# Editing a nanobody against human PRELID2

The target is human PRELI domain-containing protein 2 (PRELID2), and the binder is a 128-residue nanobody (VHH).

Target sequence: MGVSVDVHQVYKYPFEQVVASFLRKYPNPMDKNVISVKIMEEKRDESTGVIYRKRIAICQNVVPEILRKSLSTLVILCWKKVSILKVPNIQLEEESWLNPRERNMAIRSHCLTWTQYASMKEESVFRESMENPNWTEFIQRGRISITGVGFLNCVLETFASTFLRQGAQKGIRIMEMLLKEQCGAPLAE

Starting nanobody: EVQLVESGGGLVQPGGSLRLSCAASGFTFSSWNMYWVRQAPGKGLEWVSEISYSYSSTKYPDSVKGRFTISRDNAKNTLYLQMNSLRPEDTAVYYCAAETPEYFIAMHEGKEPTWFERGQGTLVTVSS

Co-folded model of the target and the binder:
Amino acid sequence: MGVSVDVHQVYKYPFEQVVASFLRKYPNPMDKNVISVKIMEEKRDESTGVIYRKRIAICQNVVPEILRKSLSTLVILCWKKVSILKVPNIQLEEESWLNPRERNMAIRSHCLTWTQYASMKEESVFRESMENPNWTEFIQRGRISITGVGFLNCVLETFASTFLRQGAQKGIRIMEMLLKEQCGAPLAE
Amino acid sequence: EVQLVESGGGLVQPGGSLRLSCAASGFTFSSWNMYWVRQAPGKGLEWVSEISYSYSSTKYPDSVKGRFTISRDNAKNTLYLQMNSLRPEDTAVYYCAAETPEYFIAMHEGKEPTWFERGQGTLVTVSS
Repeated sequence: MGVSVDVHQVYKYPFEQVVASFLRKYPNPMDKNVISVKIMEEKRDESTGVIYRKRIAICQNVVPEILRKSLSTLVILCWKKVSILKVPNIQLEEESWLNPRERNMAIRSHCLTWTQYASMKEESVFRESMENPNWTEFIQRGRISITGVGFLNCVLETFASTFLRQGAQKGIRIMEMLLKEQCGAPLAE
Repeated sequence: EVQLVESGGGLVQPGGSLRLSCAASGFTFSSWNMYWVRQAPGKGLEWVSEISYSYSSTKYPDSVKGRFTISRDNAKNTLYLQMNSLRPEDTAVYYCAAETPEYFIAMHEGKEPTWFERGQGTLVTVSS
């Protein structure tokens, strides 16, 4: 159903530093697409030490600009026919479970915008690396399923998978910049 | 759709060897840490081996260390378990598994902690 994108990255920094940088990711000069982030809920489970947070992010919708710059006739046709893609901003809901004792953090996010036409979900984990306890493994699976635009669904899903992969690379670059600024050079073995 | 298909089990005498295979599809195999687990008759799941996505880290419990070797071929989307010096207590159904972000989320939502990405298993019987 739809398309999926898998990402695997190892940050050569300890778990606590990576999580701290992740939580400070916004606002960031390199990611101007994120307009605001608001914490809606935060709970601590005293028995396990797990910290749950729910956040709402408002992001600039760059889909119309990306589609408009495409040289593909089918992509340009999609842009012209689907007016709901032109909304100025999109909303993302993010839930996180930070487990400091087990040194992992699970994250689930989904798009609140376009739900009648698309399902956009992302699930991620940061965890201590199996290869080096001073490194952090980041694992992410993104899924997009588009319905409601007929046979153009495949074209939009293909384009969206490229967009997701590019967004993941941008996120990795931002994280590496934050880690270098806050923590210095990556730890070698 | 994620699929994991184990094979290579069978009947073997004590001291013998078997090589299990796990064919994977429906996900980016090279991105995931992979595991072998087993379930002996009347017992729960027991961890048998794990291998990192990069091949560089493997781990084994003491019960199988030195006898079992996990390996993977990311180009063929295949996970392997070489089992040597087999003992009757190694008799079990063997499963391959992947640890995914969905597993961690399900744990926090109070759902039963299960292996979300595992196959149907392959039976290994070690007897005279």

The site lies mostly on the target's β-strands, which mix nonpolar residues (V50, W97, V125, I139) with charged ones (D6, R108, E123, R127, R141, R143). A target loop contributes M130 and E131. Numbering is sequential along each chain and follows no antibody scheme.

All structures and binding changes here are computed rather than measured. Each mutant is made from, and compared with, the reference: the best design so far, initially the starting nanobody.

## E99Q and P101R

In the binder's CDR3, E99 forms a salt bridge with target R127, and P101 rests against target E123, S124 and I139. Does the E99Q/P101R mutant lose affinity for the target?

Prediction: Yes, affinity is expected to fall, and the reference stays. The mutant cannot be placed reliably, so its contacts are unknown. Neutralizing the glutamate or replacing a compact, rigid proline with a long, charged arginine could each be responsible.

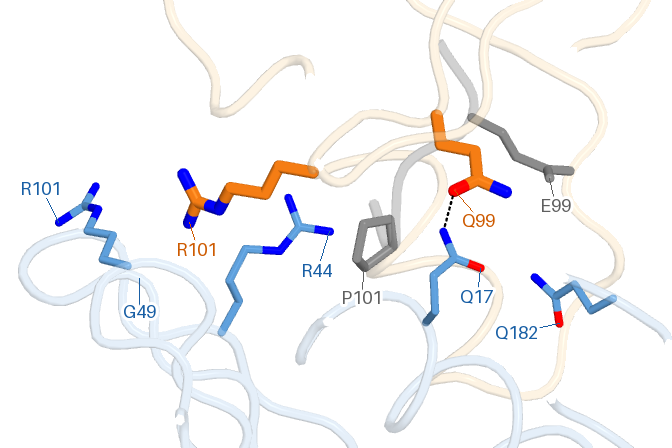
E99Q and P101R with target Q17, R44, G49, R101 and Q182, the reference overlaid on the mutant's pose (old side chains gray, new ones orange, target residues blue). Only one of the repeated predictions is pictured each time, with dashes for its possible hydrogen bonds; the text goes by what most predictions agree on, which may be fewer bonds.

## F104W and H108Y

In CDR3, F104 touches target N104 and V125, while H108 lies against target V50 and W97. Would the binder bind better or worse after F104W and H108Y?

Prediction: Better, and both edits enter the reference. The old contacts persist, while binder W104 also reaches target R127. Binder Y108 adds packing against target N99 and A106 and hydrogen bonds to target N99 and N104. The larger rings probably cover this surface more fully, though their contributions cannot be separated.

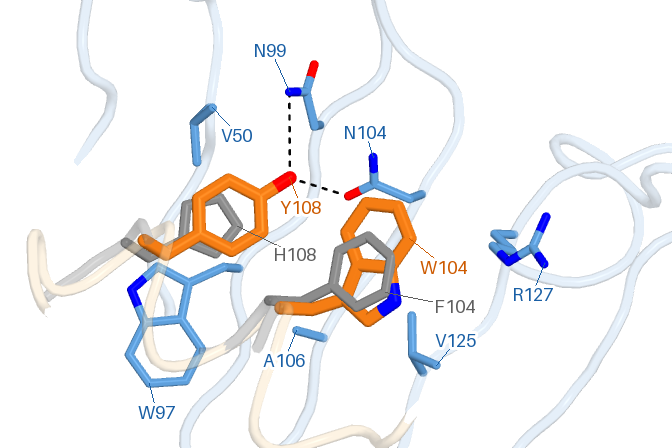
F104W and H108Y with target V50, W97, N99, N104, A106, V125 and R127.

## Y108H and E117F

Binder Y108 packs and hydrogen-bonds around target W97 and N99, whereas E117, also in CDR3, only grazes target R141. What is the verdict on Y108H with E117F: tighter, looser or the same binding?

Prediction: Much looser, so neither edit is kept. No dependable binding geometry emerges. Losing the tyrosine's hydrogen bonds may hurt, as may removing a negative charge near a target arginine.

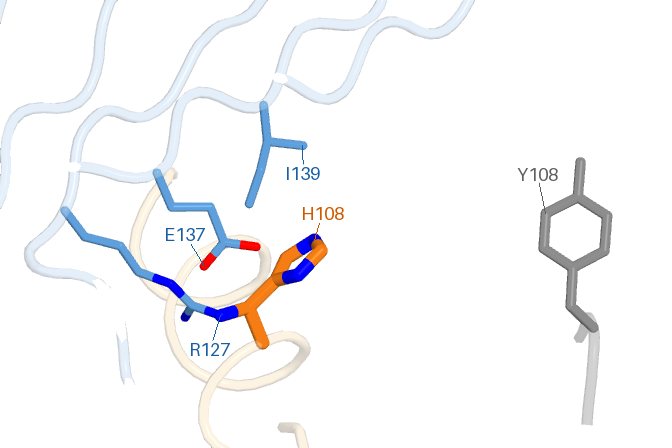
Y108H with target R127, E137 and I139, the reference overlaid on the mutant's pose.

## S52F and Y108H

In CDR2, S52 sits against target M130 and E131 and hydrogen-bonds to the latter. Binder Y108 hydrogen-bonds to target N99 and N104. Do S52F and Y108H affect how the binder binds the target?

Prediction: They seem to: modelled binding weakens greatly, and the reference stands. The mutant's placement is too uncertain to reveal contacts. Phenylalanine lacks serine's hydroxyl and might crowd the target loop, but Y108H could also account for the loss.

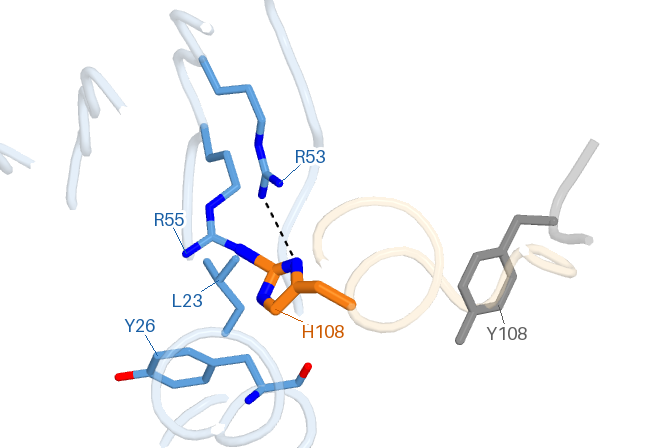
Y108H with target L23, Y26, R53 and R55, the reference overlaid on the mutant's pose.

## I105F and Y108H

In CDR3, I105 contacts target W97, R108 and E123, and binder Y108 leans on the same tryptophan. Is binding impaired by I105F with Y108H?

Prediction: Yes, severely, and both edits are dropped. Again the complex has no trustworthy arrangement. The shared Y108H is a natural suspect, although it never appears alone and the starting nanobody does dock with histidine there. A rigid ring at binder position 105 may also fit poorly.

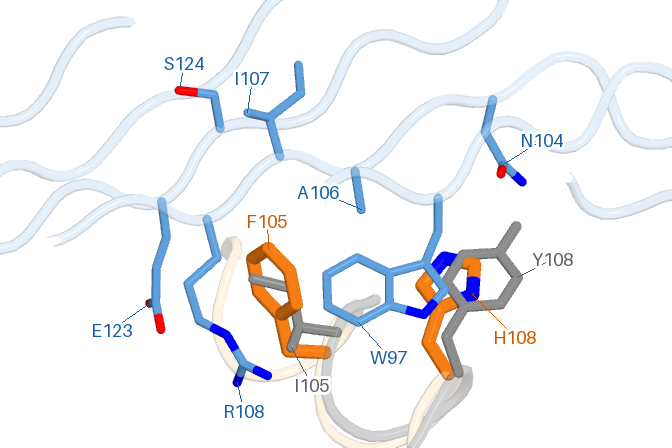
I105F and Y108H with target W97, N104, A106, I107, R108, E123 and S124.

## Y55G

Binder Y55, in CDR2, makes no lasting contact with the target. Is Y55G tolerated without loss of affinity?

Prediction: Yes, and computed affinity even improves greatly, so Y55G joins the reference. The glycine merely brushes target E131, but nearby binder Y53 gains a hydrogen bond to that residue and packing against target E137. The benefit is probably indirect: glycine's small size and backbone freedom may let CDR2 settle more favorably.

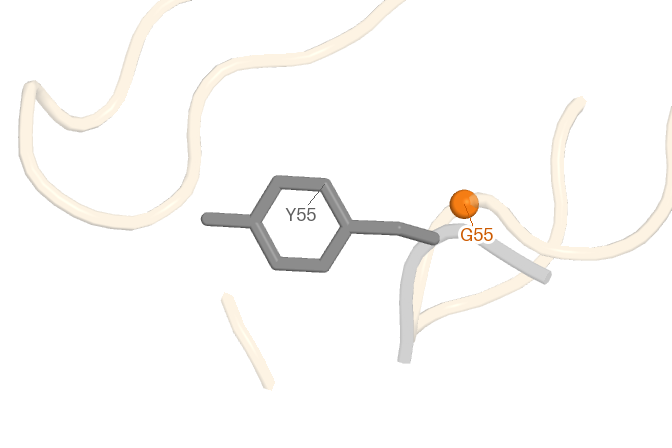
Y55G, with no target residue near enough to be drawn.

## W32G and S57L

In CDR1, W32 covers target D6, V7, H8 and I139. In CDR2, S57 touches target M130 and hydrogen-bonds to its backbone. Does the W32G/S57L mutant lose affinity for the target?

Prediction: Yes, modelled affinity is lost, and the reference is unchanged. Binder G32 scarcely reaches target H8, while binder L57 contacts target M130 and E131 without the hydrogen bond. Binder S31 and Y53 also lose contacts with target H8. A slacker CDR1, the missing serine bond, or both could be the cause.

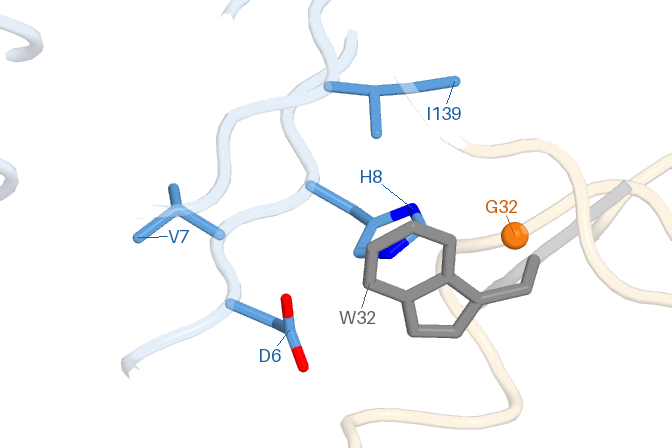
W32G with target D6, V7, H8 and I139.

## W32M and A98Q

Binder W32 spans target D6 to H8 and I139, while A98 in CDR3 has no steady partner. Would the binder bind better or worse after W32M and A98Q?

Prediction: Neither, it should be similar, and the reference stays. Binder M32 retains only target H8, and binder Q98 lightly touches target R141. The tryptophan's broad coverage may be dispensable, unless the glutamine offsets its loss.

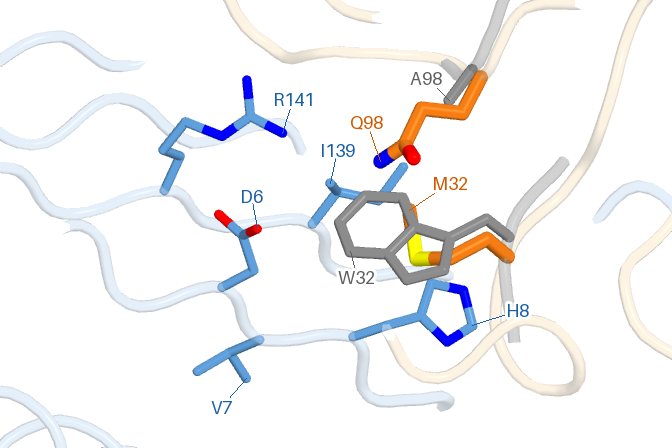
W32M and A98Q with target D6, V7, H8, I139 and R141.

## Y53R and A98D

In CDR2, Y53 contacts target H8, V10, E131 and E137, with a hydrogen bond to E131. Binder A98 makes no regular contact. What is the verdict on Y53R with A98D: tighter, looser or the same binding?

Prediction: Looser, so neither edit is carried forward. Binder R53 keeps target H8 and V10 and forms a salt bridge with E131, but binder S57 loses its bond to the target M130 backbone. Binder D98 lands near target D6. Repulsion between these acids is a plausible cause, alongside the disturbance in CDR2.

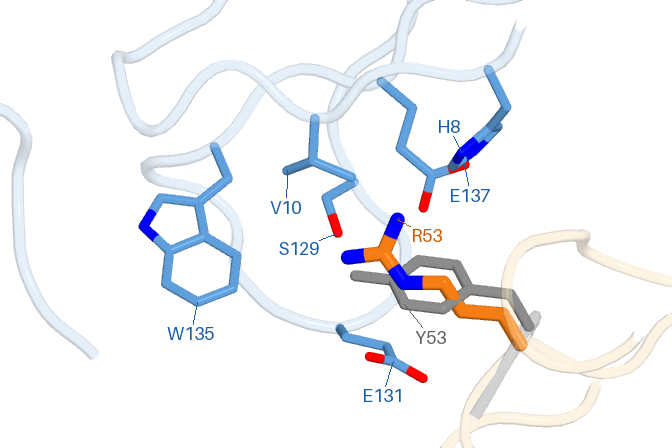
Y53R with target H8, V10, S129, E131, W135 and E137.

## I51F

Binder I51, in CDR2, makes only glancing contact with target M130. Does I51F affect how the binder binds the target?

Prediction: It seems to: computed binding weakens sharply, and the edit is dropped. Phenylalanine is just as marginal a partner for target M130, but neighboring binder S52 loses its packing against the target loop and its hydrogen bond to E131. Gains elsewhere, including a hydrogen bond from binder Y35 to target R127, do not compensate. The bulkier residue probably reshapes CDR2.

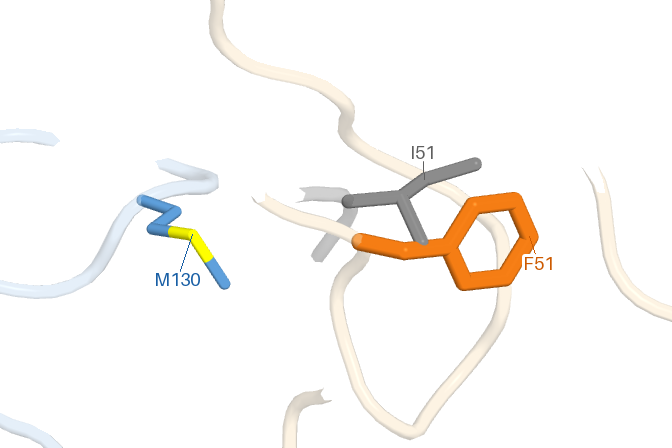
I51F with target M130.

## A98R and F116D

At opposite ends of CDR3, A98 has no consistent target contact and F116 just skims target R141. Is binding impaired by A98R with F116D?

Prediction: Not at all; it is expected to be enhanced, and this mutant becomes the reference. Binder R98 forms a salt bridge with target D6, and binder D116 pairs with target R141 and R143. Matching these charges apparently outweighs binder Y53's loss of packing with target H8 and of its hydrogen bond to E131. The trend at binder position 98, from aspartate through glutamine to arginine, fits this reading, although each comes with another edit.

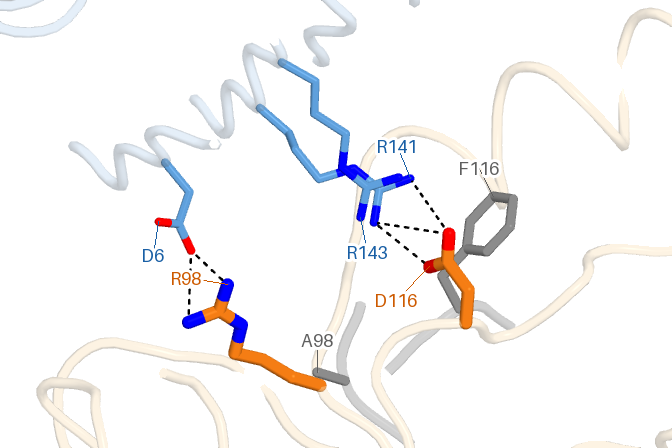
A98R and F116D with target D6, R141 and R143.

## S52M and I105L

Binder S52 touches target M130 and hydrogen-bonds to E131, while binder I105 nestles among target W97, R108 and E123. Are S52M and I105L tolerated without loss of affinity?

Prediction: Yes, with modelled affinity about unchanged, so the reference stays. Binder L105 keeps its partners and adds target A106. Binder M52 holds only target M130, but binder Y53 regains its hydrogen bond to target E131, which may make up for the serine's.

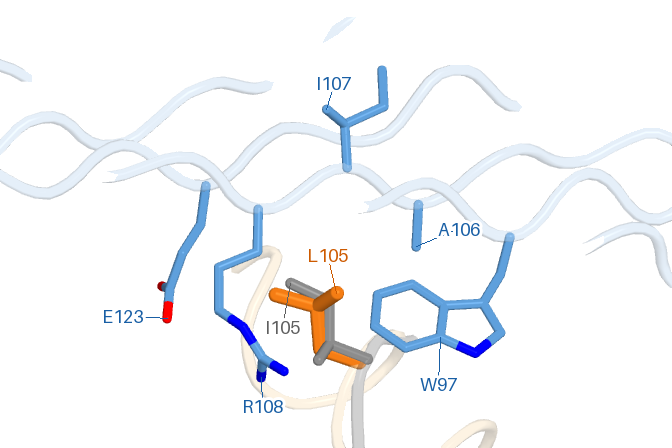
I105L with target W97, A106, I107, R108 and E123.

## I105M

The branched side chain of binder I105 meets target W97, R108 and E123. Does the I105M mutant lose affinity for the target?

Prediction: No, affinity is expected to be preserved, and the reference is retained. Methionine trades target W97 for A106 and I107 while keeping R108 and E123, and binder Y108 loses its hydrogen bond to target N99. This spot seems to accept nonpolar chains of similar size but different shape.

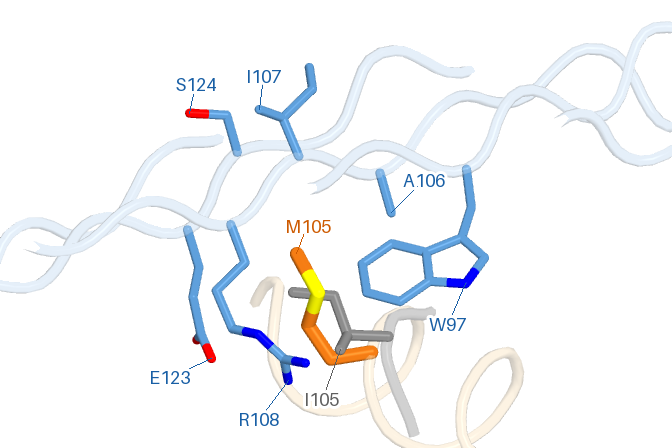
I105M with target W97, A106, I107, R108, E123 and S124.

## P101L and I105Y

Binder P101 sits against target E123, S124, V125, I139 and R141, and binder I105 against target W97, R108 and E123. Would the binder bind better or worse after P101L and I105Y?

Prediction: Much worse, apparently, and neither edit is kept. Both positions retain their partners. Binder L101 adds target Q140, while binder Y105 adds target A106 and I107 and hydrogen-bonds to the target backbone at I107, R108 and S124. These richer contacts do not explain the result. Lost proline rigidity or a bulky ring might strain the interface, and binder E50 does lose its salt bridge with target R127.

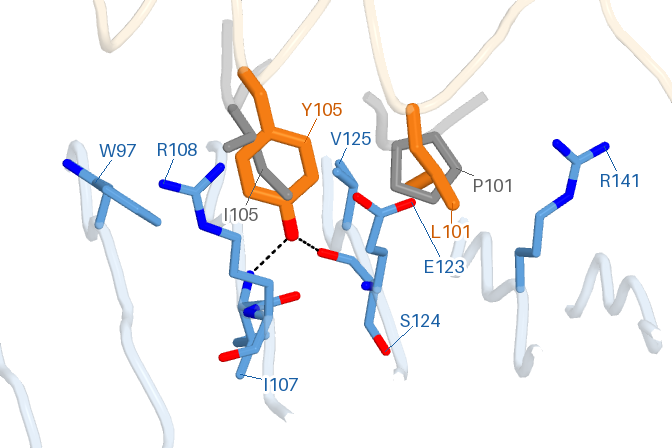
P101L and I105Y with target W97, I107, R108, E123, S124, V125 and R141.

## The best design overall

The best design carries Y55G, A98R, F104W, H108Y and F116D, and is predicted to bind far better than the starting nanobody, with a confidently modelled interface.

Its sequence: EVQLVESGGGLVQPGGSLRLSCAASGFTFSSWNMYWVRQAPGKGLEWVSEISYSGSSTKYPDSVKGRFTISRDNAKNTLYLQMNSLRPEDTAVYYCARETPEYWIAMYEGKEPTWDERGQGTLVTVSS

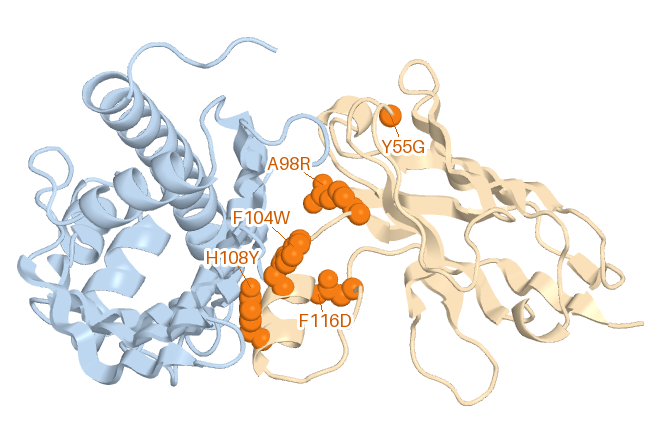
The whole complex, with the target pale blue, the binder pale orange and the side chains that differ from the start as orange spheres.

## What PRELID2 wants from a binder

Across the target's strands, the predictions favor a CDR3 with large aromatics: binder W104 against target V125 and R127, together with binder Y108 against target W97 and hydrogen-bonded to N99 and N104. Binder position 105 accepts isoleucine, leucine or methionine, and proline is the safest choice at 101.

They also favor complementary charges. Binder R98 faces target D6, binder D116 faces target R141 and R143, and binder E99 and E109 face target R127 and R108, respectively.

At the target's M130–E131 loop, the favored CDR2 has glycine at 55, isoleucine at 51, tyrosine at 53 and small hydrogen-bonding serines around them. In CDR1, tryptophan or methionine at 32 maintains packing against target H8.

The clearest binder edit to avoid is I51F. Aromatics at 52 or 105, histidine at 108, aspartate at 98, glycine at 32 and replacements of P101 are also suspect, though their predicted losses all come from paired edits.